A methionine in a loop of HypC, a bacterial hydrogenase isoenzymes formation protein, lies between two helices of the minibinder described here. The rest of the site takes in neighbouring strands, the target's N-terminal loop and part of a helix. All structures and outcomes below come from computation, and none is an experimental measurement.

Target sequence: MCLGIPVPVTKILEGGFAEVKIGDTEKKINIAMVPDARVGDYLVLHAGFAITIISAEEAEKTYQMLEEIENGKEIKSIFG

Starting binder: SIARRYLRQIRSLVRRLRRLVDEYEDADEETRRKIDRLIDEDIARMLQLREEIERNGASAEIKREERALLLEFRELLKEFWLKRLAQ

A model of the two together, with the target as the first chain:
């Protein structure tokens, strides 16, 4: 899949870049297409560029859907 | 003007992206791969055209129109992304 799961902006950098968190690492991403990005926004990435912004709410829904599919029983097992 | 000419090319990219995104959902695998490559090209060309407009000193009106087209382009890319997730 060329388009990835959305990743959160952790820091806005000068020169049209931002840092985003991908798994356990942070990566510098070109934000020329999304200059209005702010810390807390989520970015969809392609080839090292952020190509669109999605809301944190949309990103959270996406992550919840994936978590429920892969690990839906994990929350239940924590409690019992 | 030169900036206006680049702006017209951006409009053409947005129209092409709309068609590609609409076609994607019902396309066969070979056509989906072709659409992926064409969208990659559209993204690269959009970045190039935005640089050309900036380099050529665009009026406030052209910058406002460019921003509107960029926002439309980004919404189409979001729609495309959602369609890919739904596969």
């Amino acid at each position: 899949m060329c388009l990835g799961i959305p990743v959160p902006v952790t820091k806005i950098l000068e020169g049209g870049f931002a840092e985003v968190k991908i798994g356990d690492t942070e990566k510098k991403i070109n934000i020329a297409m999304v200059p209005d990005a702010r810390v807390g926004d989520y970015l969809v990435l392609h080839a090292g560029f952020a190509i669109t912004i999605i809301s944190a709410e949309e990103a959270e829904k996406t992550y919840q859907m994936l978590e429920e599919i892969e690990n839906g029983k994990e929350i239940k097992s924590i409690f019992g | 003007s030169i900036a206006r000419r680049y702006l017209r090319q951006i409009r053409s990219l947005v129209r092409r992206l709309r068609r590609l995104v609409d076609e994607y959902e019902d396309a066969d695998e070979e056509t989906r791969r072709k659409i992926d490559r064409l969208i990659d090209e559209d993204i690269a060309r959009m970045l190039q055209l935005r640089e050309e407009i900036e380099r050529n000193g665009a009026s406030a009106e052209i910058k406002r129109e460019e921003r509107a087209l960029l926002l439309e382009f980004r919404e189409l890319l979001k729609e495309f992304w959602l369609k890919r997730l739904a596969q």

The binder's second and third helices form the interface, and the starting binder is the best design so far until a variant replaces it.

The first variant puts tyrosine in place of the binder's Leu70 and isoleucine in place of Trp81. Leu70 rests against the target's Met33, while Trp81 fills a patch made of the target's Leu3, Pro6, Val44, Ile54 and Thr62 and hydrogen-bonds to the backbone of Gly4. The variant is predicted to bind far worse, and the model finds no reliable placement for it. Isoleucine may be too small for the patch, or tyrosine too bulky beside Met33, but the effects cannot be separated.

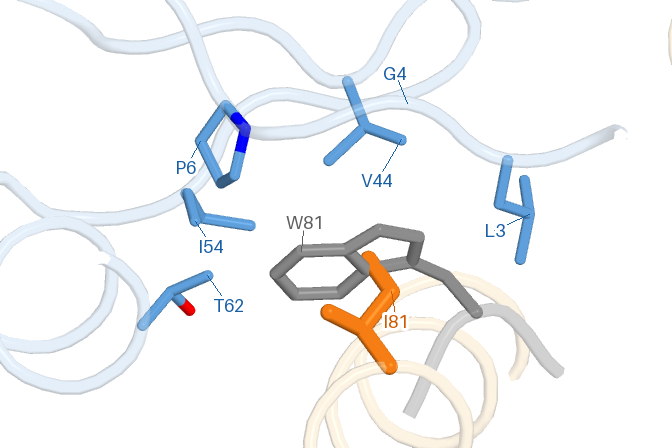
Isoleucine in place of Trp81, with the old side chain gray, the new one orange and the target's Leu3, Pro6, Val44, Ile54 and Thr62 blue. Dashes in these pictures mark polar contacts in a single prediction; the description keeps to bonds found in a majority of the models.

Next come tyrosine in place of Arg74 and histidine in place of Lys78, both on the third helix. Arg74 forms a salt bridge with the target's Asp36, hydrogen-bonds to the Met33 backbone, lies against Val34 and makes a backbone hydrogen bond with Thr52. Lys78 lies along the target's Ile54 and pairs with Glu58. This is expected to be a much weaker binder, with no trustworthy pose. Giving up the positive charges that face the target's acidic residues is a plausible cause.

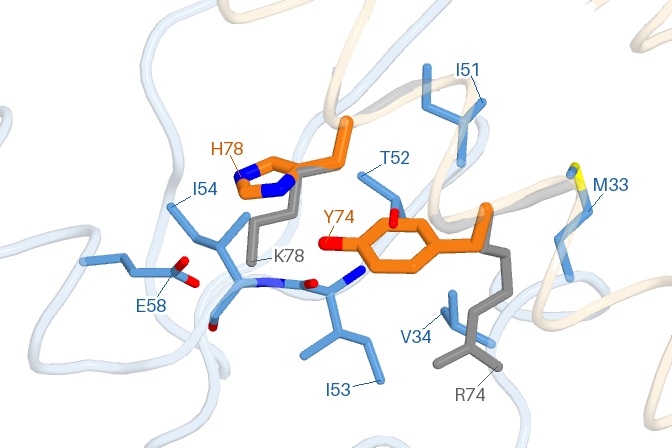
Tyrosine in place of Arg74 and histidine in place of Lys78, laid onto the earlier design's pose near the target's Met33, Val34, Thr52, Ile54 and Glu58.

Another variant has asparagine in place of Leu77, which sits against the target's Ile51. Predicted binding is about the same. Asn77 still touches Ile51 and adds a hydrogen bond to its backbone, while the binder's Arg74 loses its bond to the Met33 backbone. These may roughly cancel, and the change is not kept.

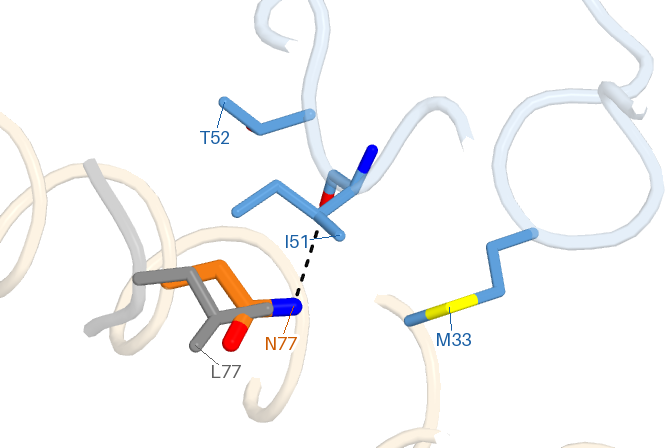
Asparagine in place of Leu77, beside the target's Met33, Ile51 and Thr52.

Histidine in place of Lys78 is then tried alone, at the position that contacts the target's Ile54 and Glu58. It is predicted to impair binding. His78 only grazes Thr52, Ile54 and Glu58, and the backbone hydrogen bond between the binder's Arg74 and Thr52 disappears. Shorter and mostly uncharged, histidine probably cannot reproduce lysine's salt bridge.

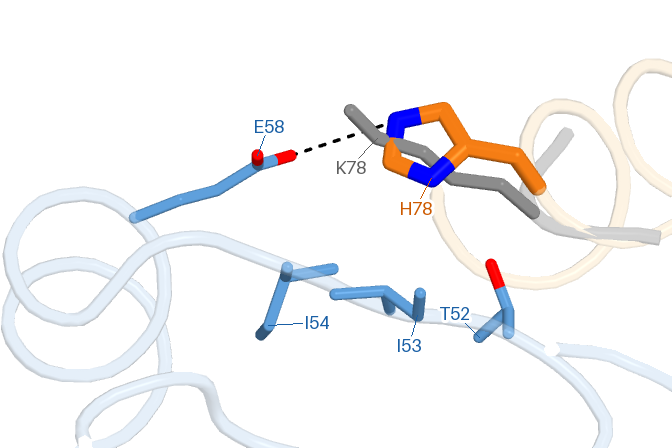
Histidine in place of Lys78, near the target's Thr52, Ile54 and Glu58.

Near the binder's C-terminus, methionine goes in place of Leu85, which just brushes the target's Thr62. The model rates this variant about as likely to bind as the best design so far. Met85 reaches Met65 and Leu66 as well as Thr62, but apparently too lightly to matter. Leucine stays.

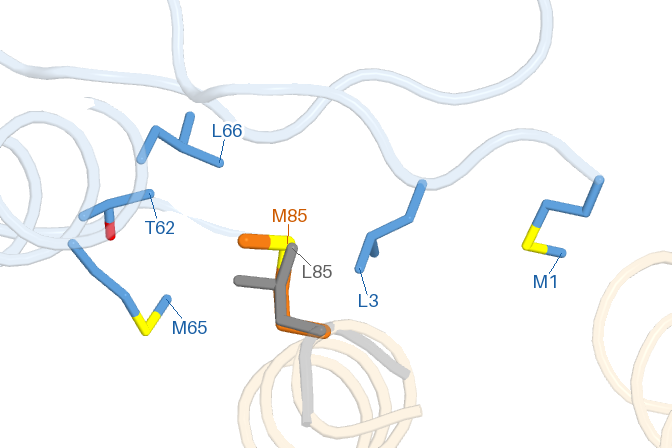
Methionine in place of Leu85, with the target's Thr62, Met65 and Leu66.

The next variant combines leucine in place of Arg74 with asparagine in place of Arg84. Arg74 ties into the target's Met33, Val34, Asp36 and Thr52, whereas Arg84 has only glancing contact with Met1 and Leu3. The pair is predicted to bind far more weakly, and no dependable complex emerges. Leucine offers neither charge nor side-chain hydrogen bonds, making position 74 the likelier cause, though Asn84 may contribute.

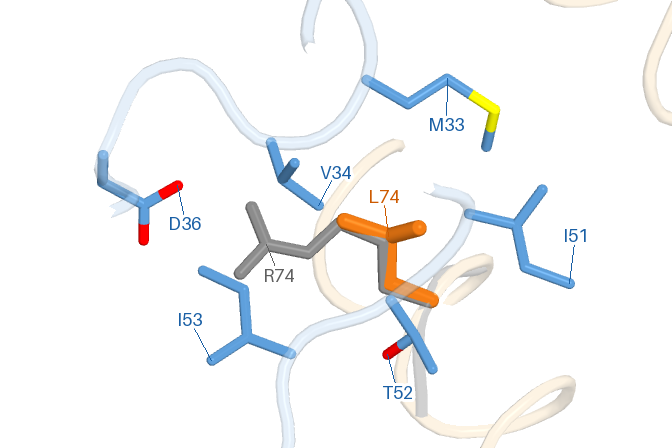
Leucine in place of Arg74, laid onto the earlier design's pose among the target's Met33, Val34, Asp36 and Thr52.

Tyrosine in place of Arg74 returns as a single change, replacing the side chain that links the target's Asp36 and the Met33 backbone. The variant is much less likely to bind, by the model, which cannot place it with confidence. This change is therefore enough for a large predicted loss without His78. An uncharged ring presumably cannot stand in for arginine's polar contacts.

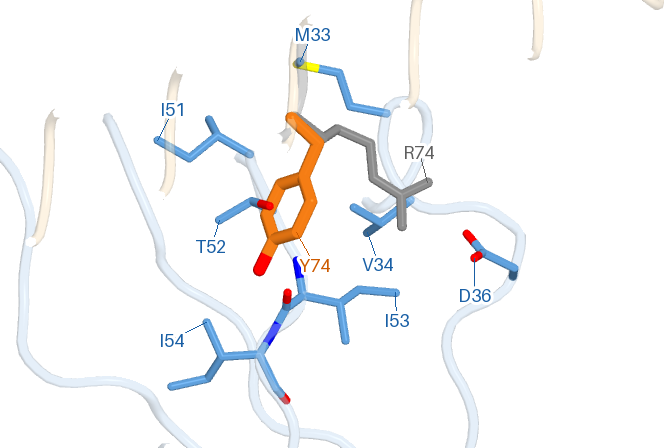
Tyrosine in place of Arg74, laid onto the earlier design's pose beside the target's Met33, Val34, Asp36 and Thr52.

With lysine in place of Arg74, the residue facing the target's Asp36 and Met33 keeps its positive charge but becomes shorter. This is expected to be a far weaker binder, again without a reliable pose. Charge alone seems insufficient. The likely need is for arginine's reach and its flat guanidinium group, which can donate hydrogen bonds to a carboxylate and a backbone carbonyl at once.

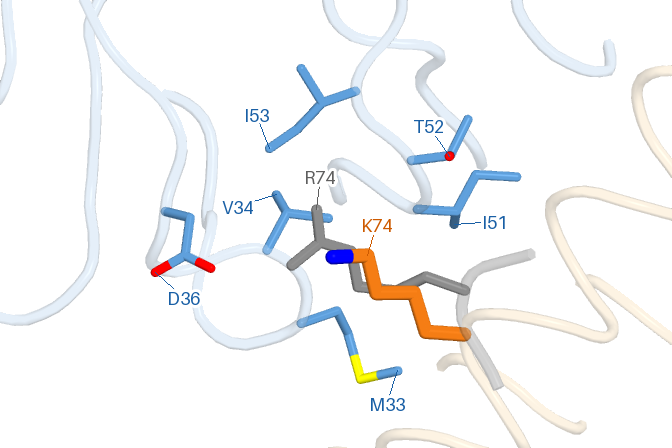
Lysine in place of Arg74, near the target's Met33, Val34, Asp36 and Thr52.

A further variant has arginine in place of Lys78, the partner of the target's Ile54 and Glu58, and alanine in place of Arg84, which skims Met1 and Leu3. It is predicted to bind worse, and its pose is too uncertain to read contacts from. Arginine may fit less well than lysine, or Arg84 may matter more than its light contact suggests.

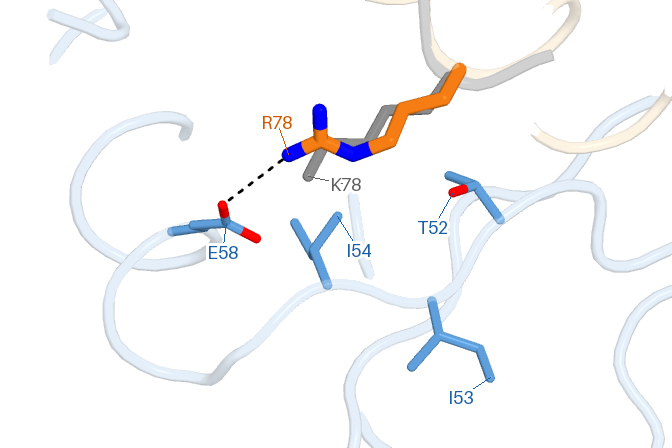
Arginine in place of Lys78, with the target's Thr52, Ile54 and Glu58.

Phenylalanine then goes in place of Trp81, in the patch around the target's Leu3, Pro6, Val44, Ile54 and Thr62, where tryptophan also bonds to the Gly4 backbone. The change is predicted to improve binding, and this variant becomes the best design so far. Phe81 keeps Leu3, Pro6, Val44 and Thr62 but gives up Ile54 and the hydrogen bond, while the binder's Leu85 settles against the target's Met65. The smaller ring may let this end of the helix sit more snugly.

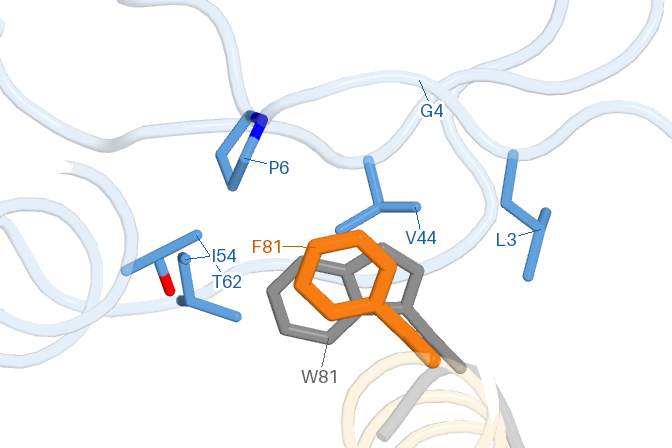
Phenylalanine in place of Trp81, among the target's Leu3, Gly4, Pro6, Val44, Ile54 and Thr62.

On that design, isoleucine in place of Leu47 is paired with phenylalanine in place of Leu82. Leu47, on the second helix, presses against the target's Met33 and Phe49, and Leu82 makes faint contact with Thr62 and Phe79. The variant is predicted to bind much more tightly and is now the best design so far, carrying Ile47, Phe81 and Phe82. Ile47 keeps leucine's partners, and Phe82 lies against the target's Glu58. A closer nonpolar fit at 47 or the added ring surface at 82 could be responsible, but neither change is tested alone.

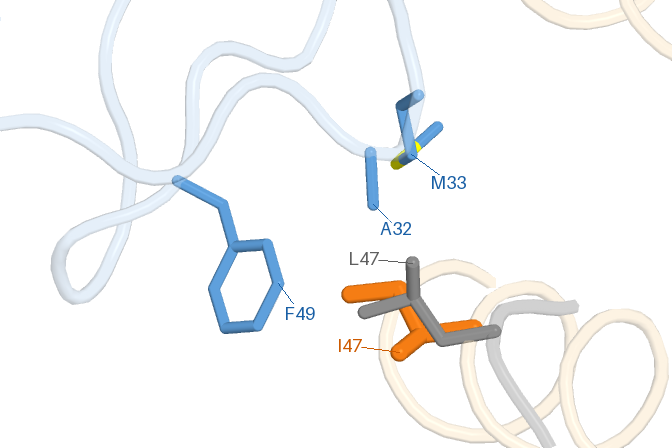
Isoleucine in place of Leu47, next to the target's Ala32, Met33 and Phe49.

The following variant has glutamine in place of Arg50, a second-helix residue that hydrogen-bonds to the backbone of the target's Ala32. It is predicted to impair binding severely. Gln50 makes only slight contact with Ala32 and Met33, and the hydrogen bond is gone. Arginine's length or charge may help hold this edge of the interface, although one variant cannot settle that.

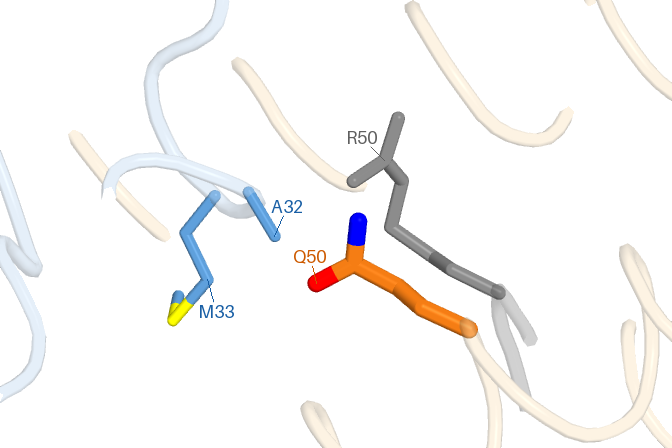
Glutamine in place of Arg50, near the target's Ala32 and Met33.

Glutamine in place of Arg50 is next combined with asparagine in place of Leu77. In the best design so far, these residues contact the target's Ala32 backbone and its Ile51 and Thr52, respectively. Binding is predicted to be essentially unchanged, and the variant is not carried forward. Gln50 remains loosely engaged, Asn77 keeps leucine's partners, and the binder's Glu51 gains contact with the target's Phe49. The hydrogen bonds from the binder's Asp40 to His46 and from Arg74 to Met33 are lost. These contacts do not explain why Gln50 is tolerated alongside Asn77.

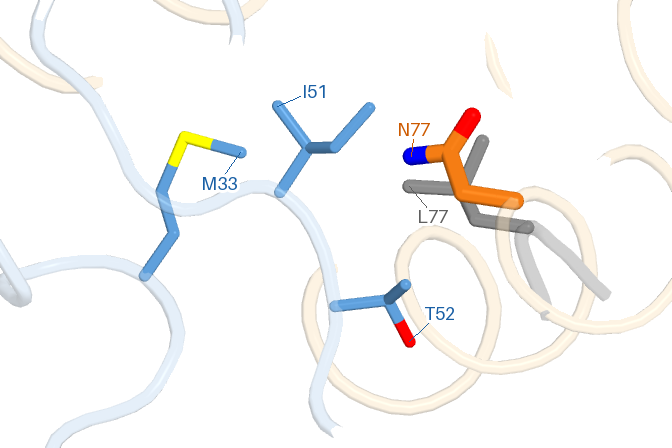
Asparagine in place of Leu77, shown with the target's Met33, Ile51 and Thr52.

Another pairing is aspartate in place of Leu77, against the target's Ile51 and Thr52, with isoleucine in place of Ala86, which has no lasting target contact. The result is expected to be a much weaker binder. Asp77 hydrogen-bonds to the target's His46 and touches Ile51, while Ile86 only brushes the target's Ile78 and Phe79. The binder's Asp36 and Ile39 leave the target's Met1, and Arg74 loses its bond to Met33. Since neutral asparagine is tolerated at 77, burying a negative charge is a likely cost, though Ile86 may share the blame.

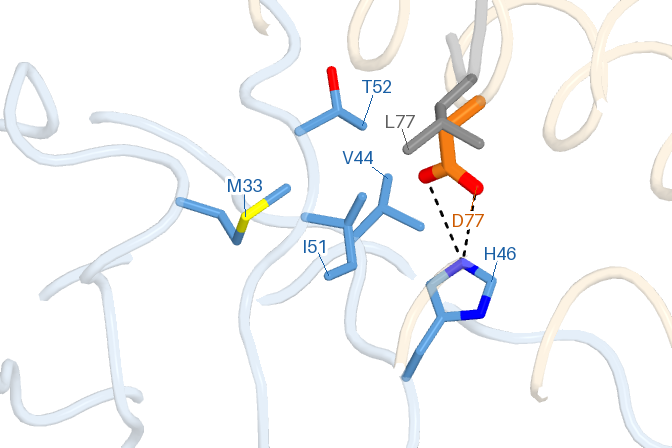
Aspartate in place of Leu77, near the target's His46, Ile51 and Thr52.

Asparagine then goes in place of both Asp42, which makes no steady contact with the target, and Leu77, which covers the target's Ile51 and Thr52. The variant is predicted to bind about as well as the best design so far and is set aside. Asn42 stays clear of the target and Asn77 retains leucine's contacts, although the binder's Asp40 and Arg74 again lose their bonds to His46 and Met33. Position 77 appears to accept a neutral side chain of roughly leucine's size.

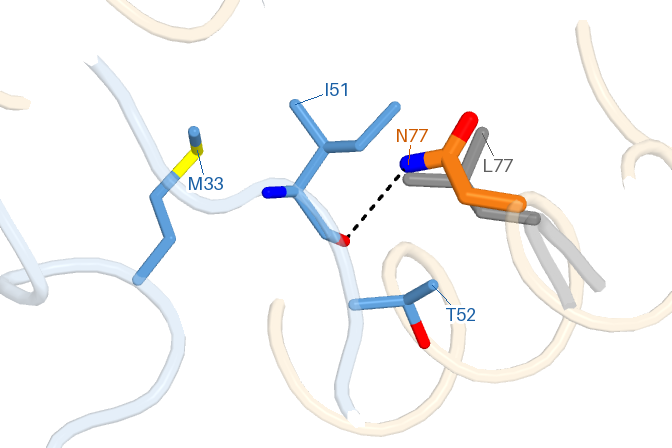
Asparagine in place of Leu77, facing the target's Met33, Ile51 and Thr52.

Glutamate in place of Gln9, a first-helix residue off the interface, is tried with glutamine in place of Arg50, the partner of the target's Ala32 backbone. By the model, this variant is far less likely to bind. Glu9 makes no steady contact, and Gln50 here does bond to Ala32, while the binder's Arg74 and Lys78 pack less well against Thr52 and Glu58. The loss resembles that with Gln50 alone, so the Ala32 bond is probably not all that arginine provides.

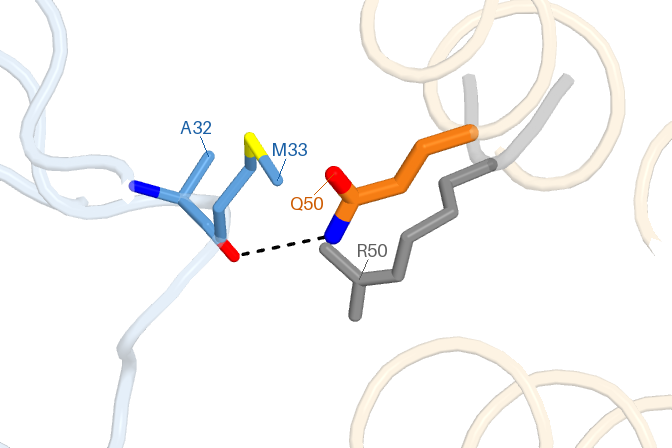
Glutamine in place of Arg50, with the target's Ala32 and Met33 alongside.

A variant with glutamine in place of the binder's Glu51 and isoleucine in place of Leu70 alters one residue without steady target contact and one that rests on Met33. It is predicted to bind more weakly. Gln51 grazes the target's Phe49, Ile70 hardly reaches Met33, the binder's Ile47 loses Met33, and Asp40 loses its bond to His46. Looser packing around the methionine is a reasonable explanation, but neither change is isolated.

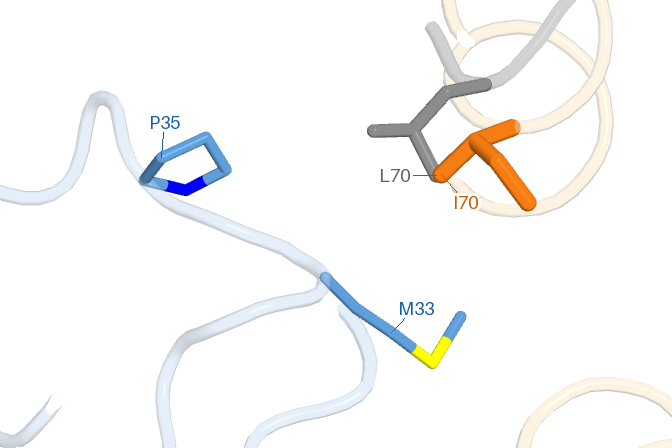
Isoleucine in place of Leu70, beside the target's Met33 and Pro35.

The best design overall has isoleucine in place of Leu47 and phenylalanine in place of both Trp81 and Leu82. It is predicted to bind far better than the starting binder, and its interface is modelled with confidence.

Final binder: SIARRYLRQIRSLVRRLRRLVDEYEDADEETRRKIDRLIDEDIARMIQLREEIERNGASAEIKREERALLLEFRELLKEFFFKRLAQ

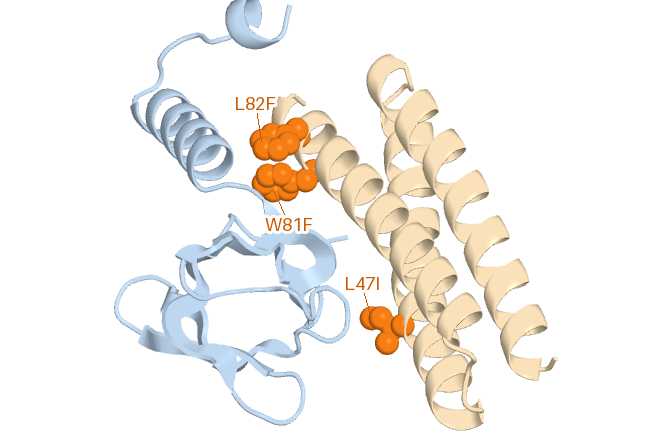
The whole final complex, with the target pale blue, the binder pale orange and the side chains that differ from the start as orange spheres.

For this target, the predictions favor nonpolar packing around Met33, supplied by the binder's Ile47, Leu70 and Phe73, with Ile43 and Asp40 meeting the target's His46. They favor phenylalanine over tryptophan at binder position 81, in the patch formed by the target's Leu3, Pro6, Val44 and Thr62. Ile47 and Phe82 are favored as a pair.

Among the polar positions, the predictions call for arginine at 74, facing the target's Asp36 and the Met33 backbone, and lysine at 78, facing Glu58. Arginine is the safer choice at 50, where glutamine is tolerated only together with Asn77. Position 77 accepts leucine or asparagine, and 85 accepts leucine or methionine. The predictions argue against replacing Arg74, even with lysine, and against histidine at 78. Less certainly, since the evidence comes from paired changes, they disfavor a negative charge at 77 and disturbing Leu70.